The target is the PTS system glucose-specific EIIA component from Chromobacteriaceae.

Target sequence: MSSITLVAPFSGSVVALANVPDPVFSGLMMGDGLGLNPTSNTLIAPCDGTITQVARTGHALTLTAANGAEVLMHIGIDTVKLNGQGFKPLVRQGQQVKKGDKLIDVDFAGIKGKVPSLTSVVVIANSDEYTLSAKATGSLSAGQSAFMTVTSR

Starting binder sequence: MKEELLKSMLDALESDYKDWEAAFEFFREFIRAVEESEFKDDPEFKKEVKILKKKIKKLMRELFEEEKRRR

In silico complex, binder last:
Amino acid sequence: MSSITLVAPFSGSVVALANVPDPVFSGLMMGDGLGLNPTSNTLIAPCDGTITQVARTGHALTLTAANGAEVLMHIGIDTVKLNGQGFKPLVRQGQQVKKGDKLIDVDFAGIKGKVPSLTSVVVIANSDEYTLSAKATGSLSAGQSAFMTVTSR
Amino acid sequence: MKEELLKSMLDALESDYKDWEAAFEFFREFIRAVEESEFKDDPEFKKEVKILKKKIKKLMRELFEEEKRRR
């Protein structure tokens, strides 16, 4: 049994996953996790790990943590429809990252109004194999605030 | 007809998706349509939708794992 604590990948305010305005995420179809309304513009690594997937349009990526947790980070809602507009990935598949490393630069000001919500999510794609605990509430600072704890079963 | 909507979701489960992002987009649209439908409060329909959501979750997991192996 091993445990990791993720730090906030954006500054912003926490949104319970059930309240994320996307029924695939709020229905736990991509795993359990937590949402965030961002107030900063750079997605950072919430933990050490290896980048395992980067979406072709730069709006999402996955990081596999040391305990095998597959951390899926999805920026905004319907943002795949922007076809890469507003997203600049700073990492590539296979890259090892440390907690706090910059992953994606996002032009939130430029994409606001083009998508129904900027609410972003962090879900554990293989969450059936983990216990998620200590989910944060309130306002968080990227790279500093604890976000949630992911413990292997 | 609620049967037609459920049939469309079943057909979507059997479609070929080029990657998990394409599947995610497709299923998001279906789930939104289902939850905004005139049948959303029908107990029989809600039951069938719950079964379909479980199948979607399994398919999404399989596509996610397949995408990982291509890298």
């Amino acid at each position: 049994m091993s445990s990791i604590t993720l730090v906030a990948p954006f500054s912003g305010s926490v949104v319970a996953l059930a309240n994320v305005p996307d029924p695939v995420f709020s229905g736990l179809m991509m795993g359990d996790g937590l949402g965030l309304n961002p107030t900063s513009n750079t997605l950072i690594a919430p933990c050490d790990g290896t980048i395992t997937q980067v979406a072709r349009t730069g709006h999402a990526l996955t990081l596999t943590a040391a305990n095998g947790a597959e951390v899926l980070m999805h920026i905004g809602i319907d943002t795949v429809k922007l076809n890469g507009q507003g997203f600049k990935p700073l990492v590539r598949q296979g890259q090892q990252v440390k907690k706090g490393d910059k992953l994606i630069d996002v032009d939130f000001a430029g994409i606001k109004g083009k998508v129904p919500s900027l609410t972003s999510v962090v879900v554990i794609a293989n969450s059936d194999e983990y216990t998620l605990s200590a989910k944060a509430t309130g306002s968080l600072s990227a790279g500093q605030s604890a976000f949630m704890t992911v413990t292997s079963r | 007809m609620k049967e037609e909507l459920l049939k469309s979701m079943l057909d979507a489960l059997e479609s070929d998706y080029k990657d998990w992002e394409a599947a995610f987009e497709f299923f998001r649209e279906f789930i939104r349509a289902v939850e905004e439908s005139e049948f959303k409060d029908d107990p029989e329909f809600k039951k069938e939708v719950k079964i379909l959501k479980k199948k979607i979750k399994k398919l999404m997991r399989e596509l996610f794992e397949e995408e990982k192996r291509r890298r």

Every structure and every effect on binding described here comes from computation, not experiment.

The first candidate carries R71Q and is computed to bind more favorably than the starting binder, which has no reliable placement on the target. Q71, in the binder's C-terminal loop, rests against target Q93 and hydrogen-bonds to it, including through backbone. A neutral amide plausibly suits this polar partner. R71Q enters the parent sequence, the best design so far, from which each candidate is made.

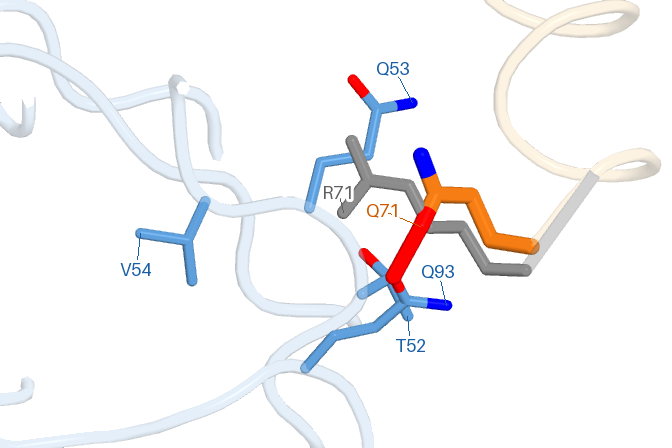
R71Q near target T52, Q53, V54 and Q93, with the old side chain gray, the new one orange and target residues blue. Throughout, dashed lines are the polar contacts of just the one model drawn; the description keeps to bonds found in a majority of the models.

The K68M variant is predicted to bind far worse than the parent sequence. K68, in the binder's third helix, forms a salt bridge with target E70, which uncharged methionine cannot replace. The variant has no dependable binding position, perhaps because this parent relies on that pairing.

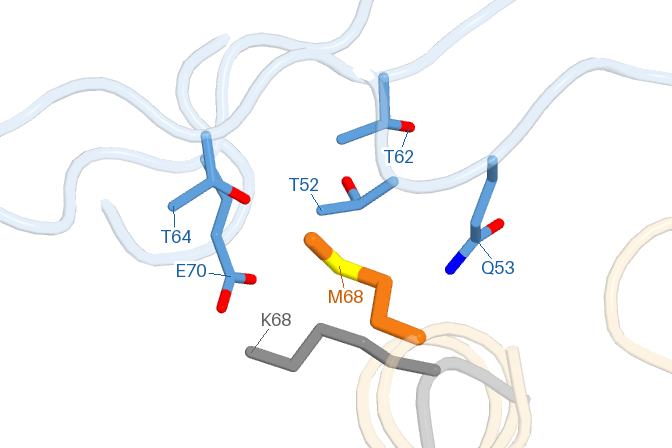
K68M overlaid on the parent's pose, with target T52, Q53, T62, T64 and E70.

For this binder, F64K greatly hinders predicted binding. F64, also in helix 3, lies against target Q53, T62, E70 and A125, whereas the lysine variant cannot be placed reliably. Lysine might complement E70 in charge, but it lacks the ring's broad nonpolar face.

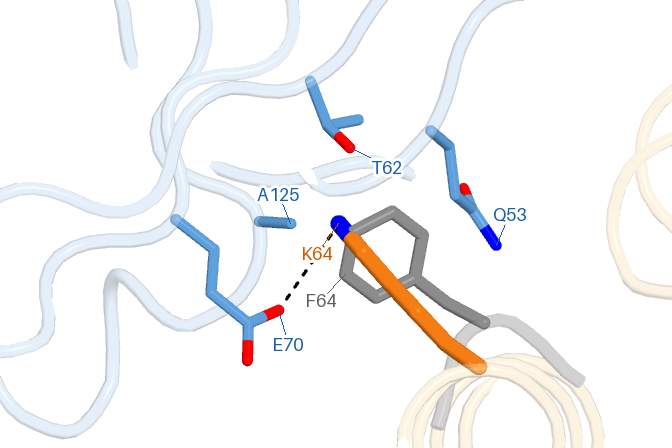
F64K with target Q53, T62, E70 and A125.

Computationally, the binder carrying F64W compares very unfavorably with the parent sequence. Tryptophan keeps an aromatic face, yet the model again finds no convincing arrangement. The larger ring may not fit where phenylalanine meets target Q53, T62, E70 and A125.

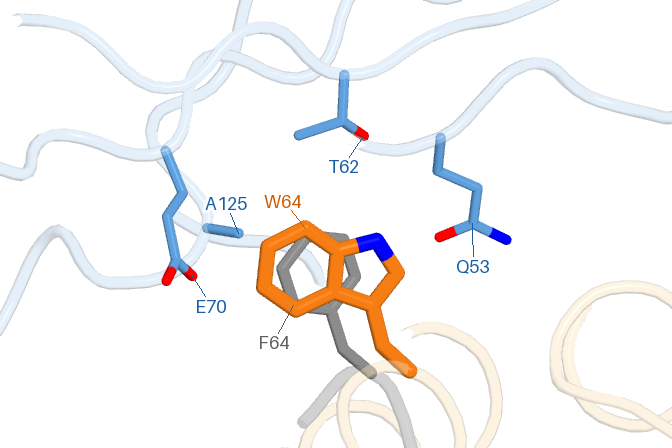
F64W with target Q53, T62, E70 and A125.

The F27R variant is expected to bind far worse. F27, in the binder's second helix, only grazes target V24, but arginine leaves the complex without a well-defined geometry. That light contact hardly explains the loss, although a charge may be unwelcome beside this nonpolar surface.

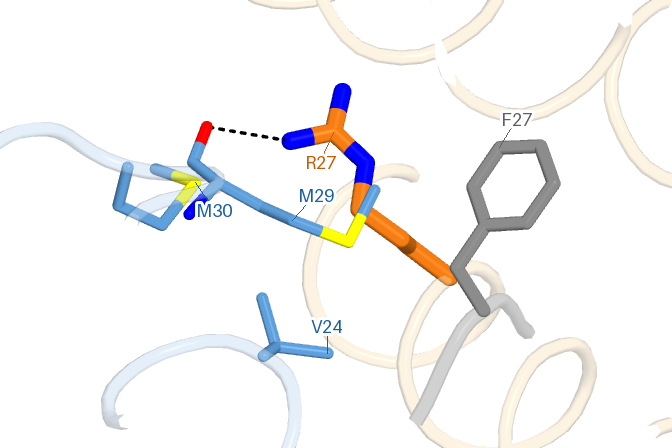
F27R with target V24, M29 and M30.

F64S severely hinders modelled binding. Serine is too short to cover the target surface from Q53 to A125 as the ring does, and the binder's position becomes uncertain. Together, the swaps at 64 suggest a need for both nonpolar character and a particular size.

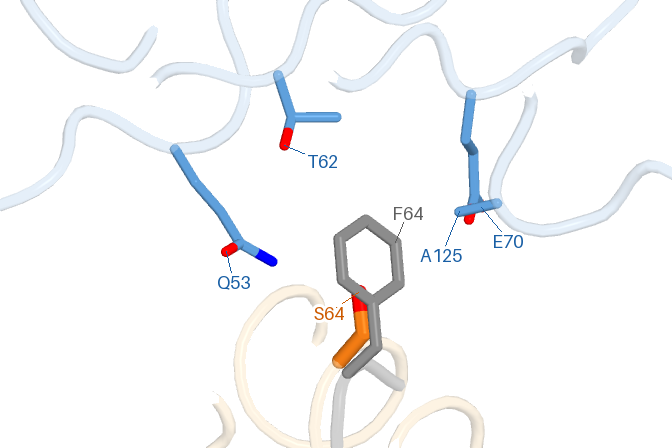
F64S overlaid on the parent's pose, with target Q53, T62, E70 and A125.

The candidate carrying E29Q is computed to bind less favorably than the parent sequence. E29, in helix 2, sits near the like charge of target D78, while Q29 makes no lasting contact with the target. Removing a repulsion should help, so the contacts do not explain this result.

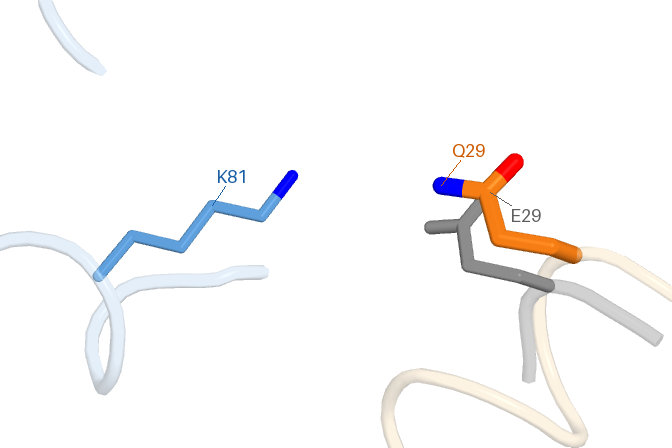
E29Q with target K81.

The K53L variant is predicted to bind far worse. Binder K53, in helix 3, leans on target M29, and with leucine no trustworthy complex emerges. Leucine would seem to suit methionine, so lysine's reach or charge may matter in a way this contact does not reveal.

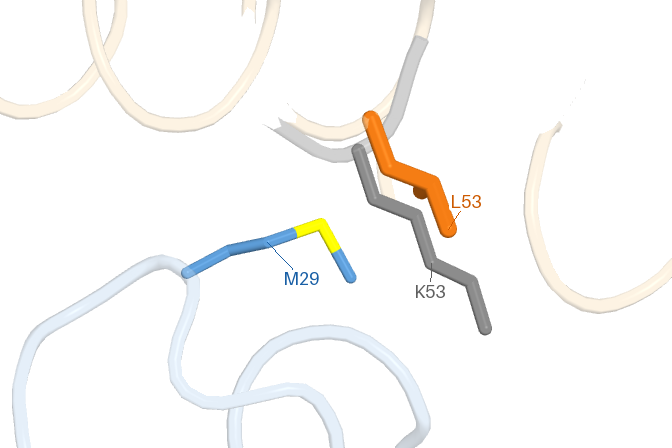
K53L overlaid on the parent's pose, with target M29.

For this binder, F27Y helps predicted binding. Where phenylalanine only brushes target V24, tyrosine lies against P23, V24 and M29. Unlike arginine, it keeps an aromatic ring, which probably suits this nonpolar patch.

Elsewhere, binder E21 gains a hydrogen bond to target H74 and contact with V80, and binder M60 reaches V24. Binder R28 and R32 lose their packing against target D22 and P23, respectively, and E29 no longer sits near D78. The benefit may therefore be spread across the interface. F27Y joins R71Q in the parent sequence.

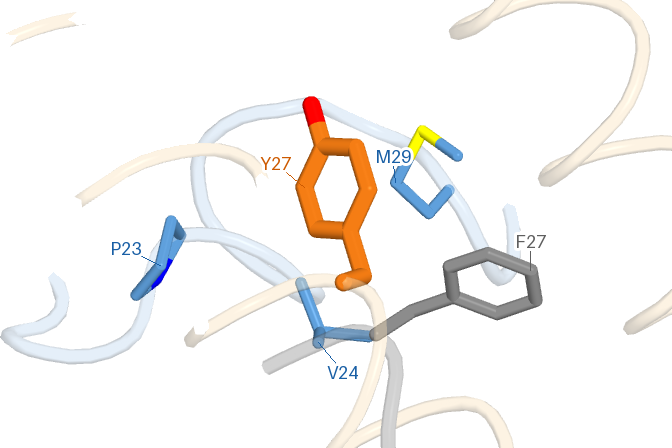
F27Y with target P23, V24 and M29.

Computationally, K68M compares very unfavorably with the updated parent sequence. K68 here touches target Q53 as well as pairing with E70. With methionine the binder has no settled position, suggesting that this parent also depends on the lysine.

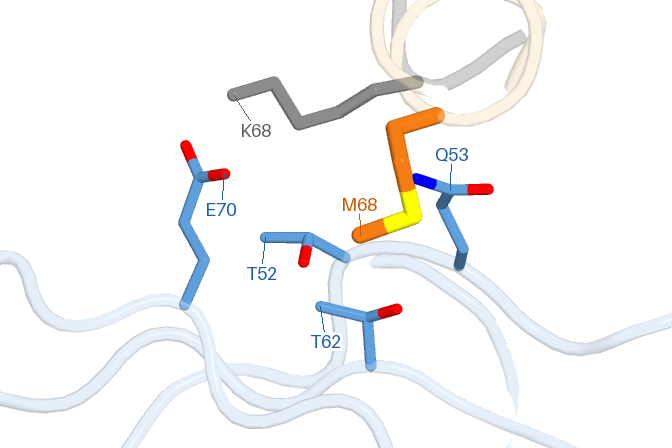
K68M overlaid on the parent's pose, with target T52, Q53, T62 and E70.

The E65K variant is expected to bind far worse. E65, in helix 3, lies near the like charge of target E70, yet reversing its charge yields no credible complex. The target contacts offer no explanation, though lysine could disturb the charge balance with binder R61 and K68 on neighboring turns.

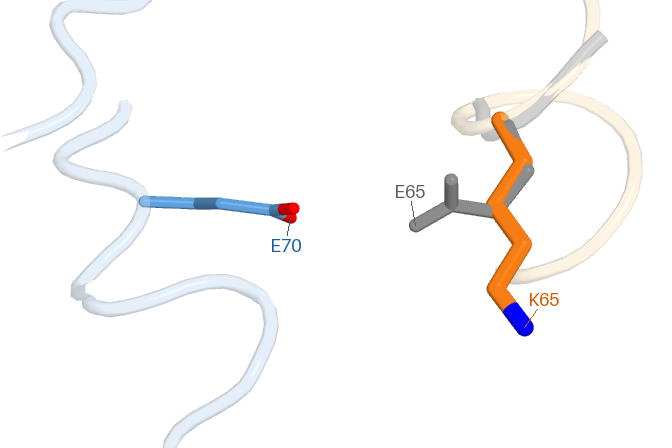
E65K with target E70.

E25D is binding-neutral in the model. The shorter acid, in helix 2, remains close to target D78 and adds a salt bridge with target K81. The new attraction brings no clear net gain, and the parent sequence keeps E25.

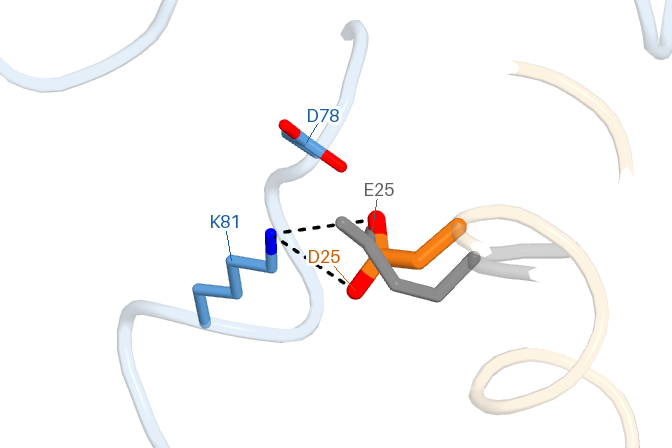
E25D with target D78 and K81.

The binder carrying W20L is computed to bind far more favorably than the parent sequence. In helix 2, W20 contacts target L72, whereas L20 meets target M30. Binder E21 loses its hydrogen bonds to target H59 and H74, and binder F24 loses contact with target F25. The smaller aliphatic side chain may let the helix seat better against M30, outweighing those losses. W20L is carried forward.

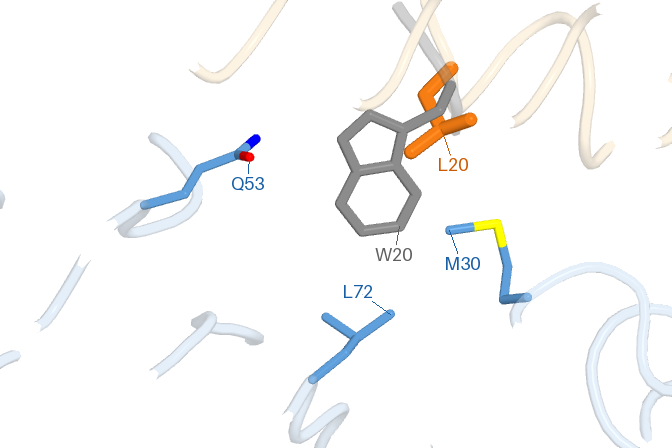
W20L with target M30, Q53 and L72.

The M60Y variant is predicted to bind far worse. Binder M60, in helix 3, nestles against target M29 and M30, while the tyrosine variant cannot be positioned with confidence. A flexible side chain can probably adapt to these methionines where a rigid, bulkier ring cannot.

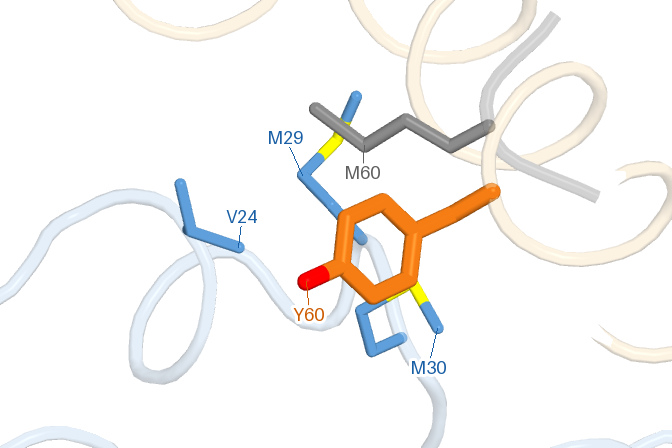
M60Y overlaid on the parent's pose, with target V24, M29 and M30.

In the parent sequence that now includes L20, K68M is neutral for predicted binding. M68 keeps a backbone hydrogen bond to target Q93 but gives up the E70 salt bridge and the Q53 contact. Binder R61 loses its hydrogen bond to the target A125 backbone, and E65 no longer lies near E70. The improved interface may tolerate a loss that earlier parents could not. K68 is retained.

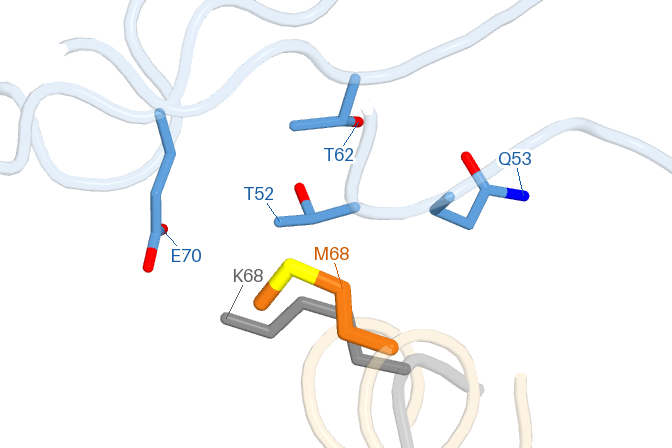
K68M with target T52, Q53, T62 and E70.

Computationally, the candidate carrying E21S compares very unfavorably with the parent sequence. E21, in helix 2, rests against target V80, and serine leaves the binding geometry unresolved. The histidine hydrogen bonds are already absent from this parent, so the loss may reflect serine's shorter reach or weaker helix preference.

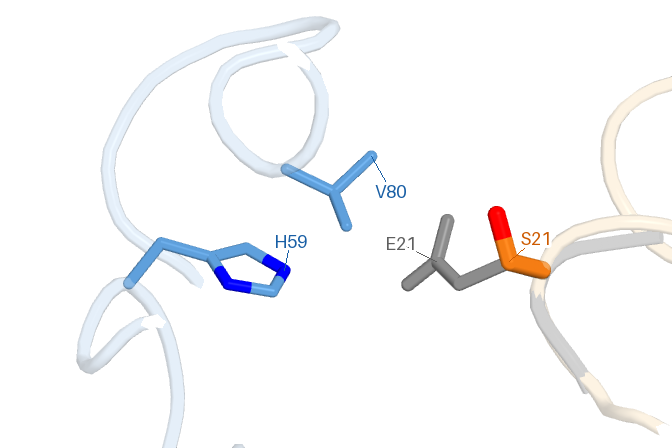
E21S overlaid on the parent's pose, with target H59 and V80.

The F24A variant is predicted to bind about as well as the parent sequence. Binder F24, in helix 2, covers target V24 and M30, whereas alanine only skims V24. Meanwhile, binder K53 gains contact with target G27 and M29 and a hydrogen bond to the G27 backbone, and E25 no longer lies near D78. These changes may offset the missing ring. F24 is retained.

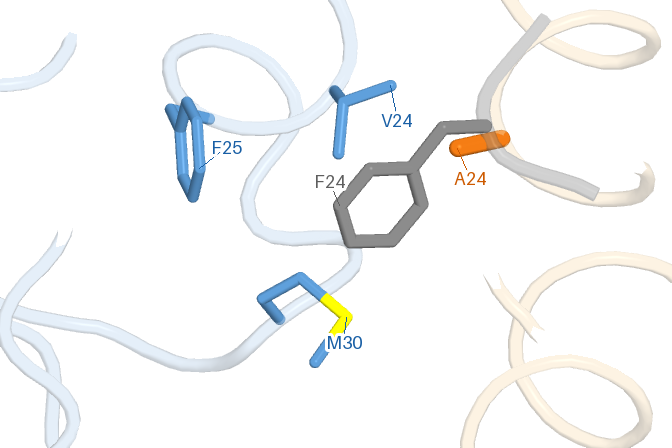
F24A with target V24, F25 and M30.

The best design overall combines R71Q, F27Y and W20L. It has a confidently modelled interface and is predicted to bind far better than the starting binder.

Final binder sequence: MKEELLKSMLDALESDYKDLEAAFEFYREFIRAVEESEFKDDPEFKKEVKILKKKIKKLMRELFEEEKRRQ

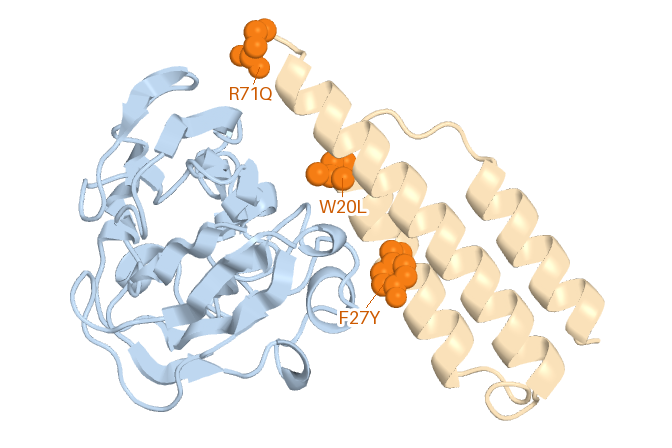
The final complex, with the target pale blue, the binder pale orange and side chains that differ from the start shown as orange spheres.

The predictions favor a binder that covers the nonpolar patch of target P23, V24, M29 and M30 with well-fitted side chains from helices 2 and 3. They prefer leucine to tryptophan at binder position 20, tyrosine at 27, flexible methionine at 60, and phenylalanine at 64, which ends up against target M30 and A125. Binder F24, I31 and I56 add to this cover, although F24 can give way to alanine.

Around the patch, the favored design offers long charged or polar side chains. Binder R28 pairs with target D22 and D78, R61 and K68 pair with E70, K57 hydrogen-bonds to the L28 backbone, E21 meets V80 and Q71 meets Q93. R28, K57 and R61 are not varied here, and K68 appears less essential once L20 is present.

The predictions disfavor arginine at 27, tyrosine at 60, and lysine, tryptophan or serine at 64, as well as serine at 21 and leucine at 53. They also caution against removing a binder acid simply because it lies near a target acid, since both E29Q and E65K weaken computed binding.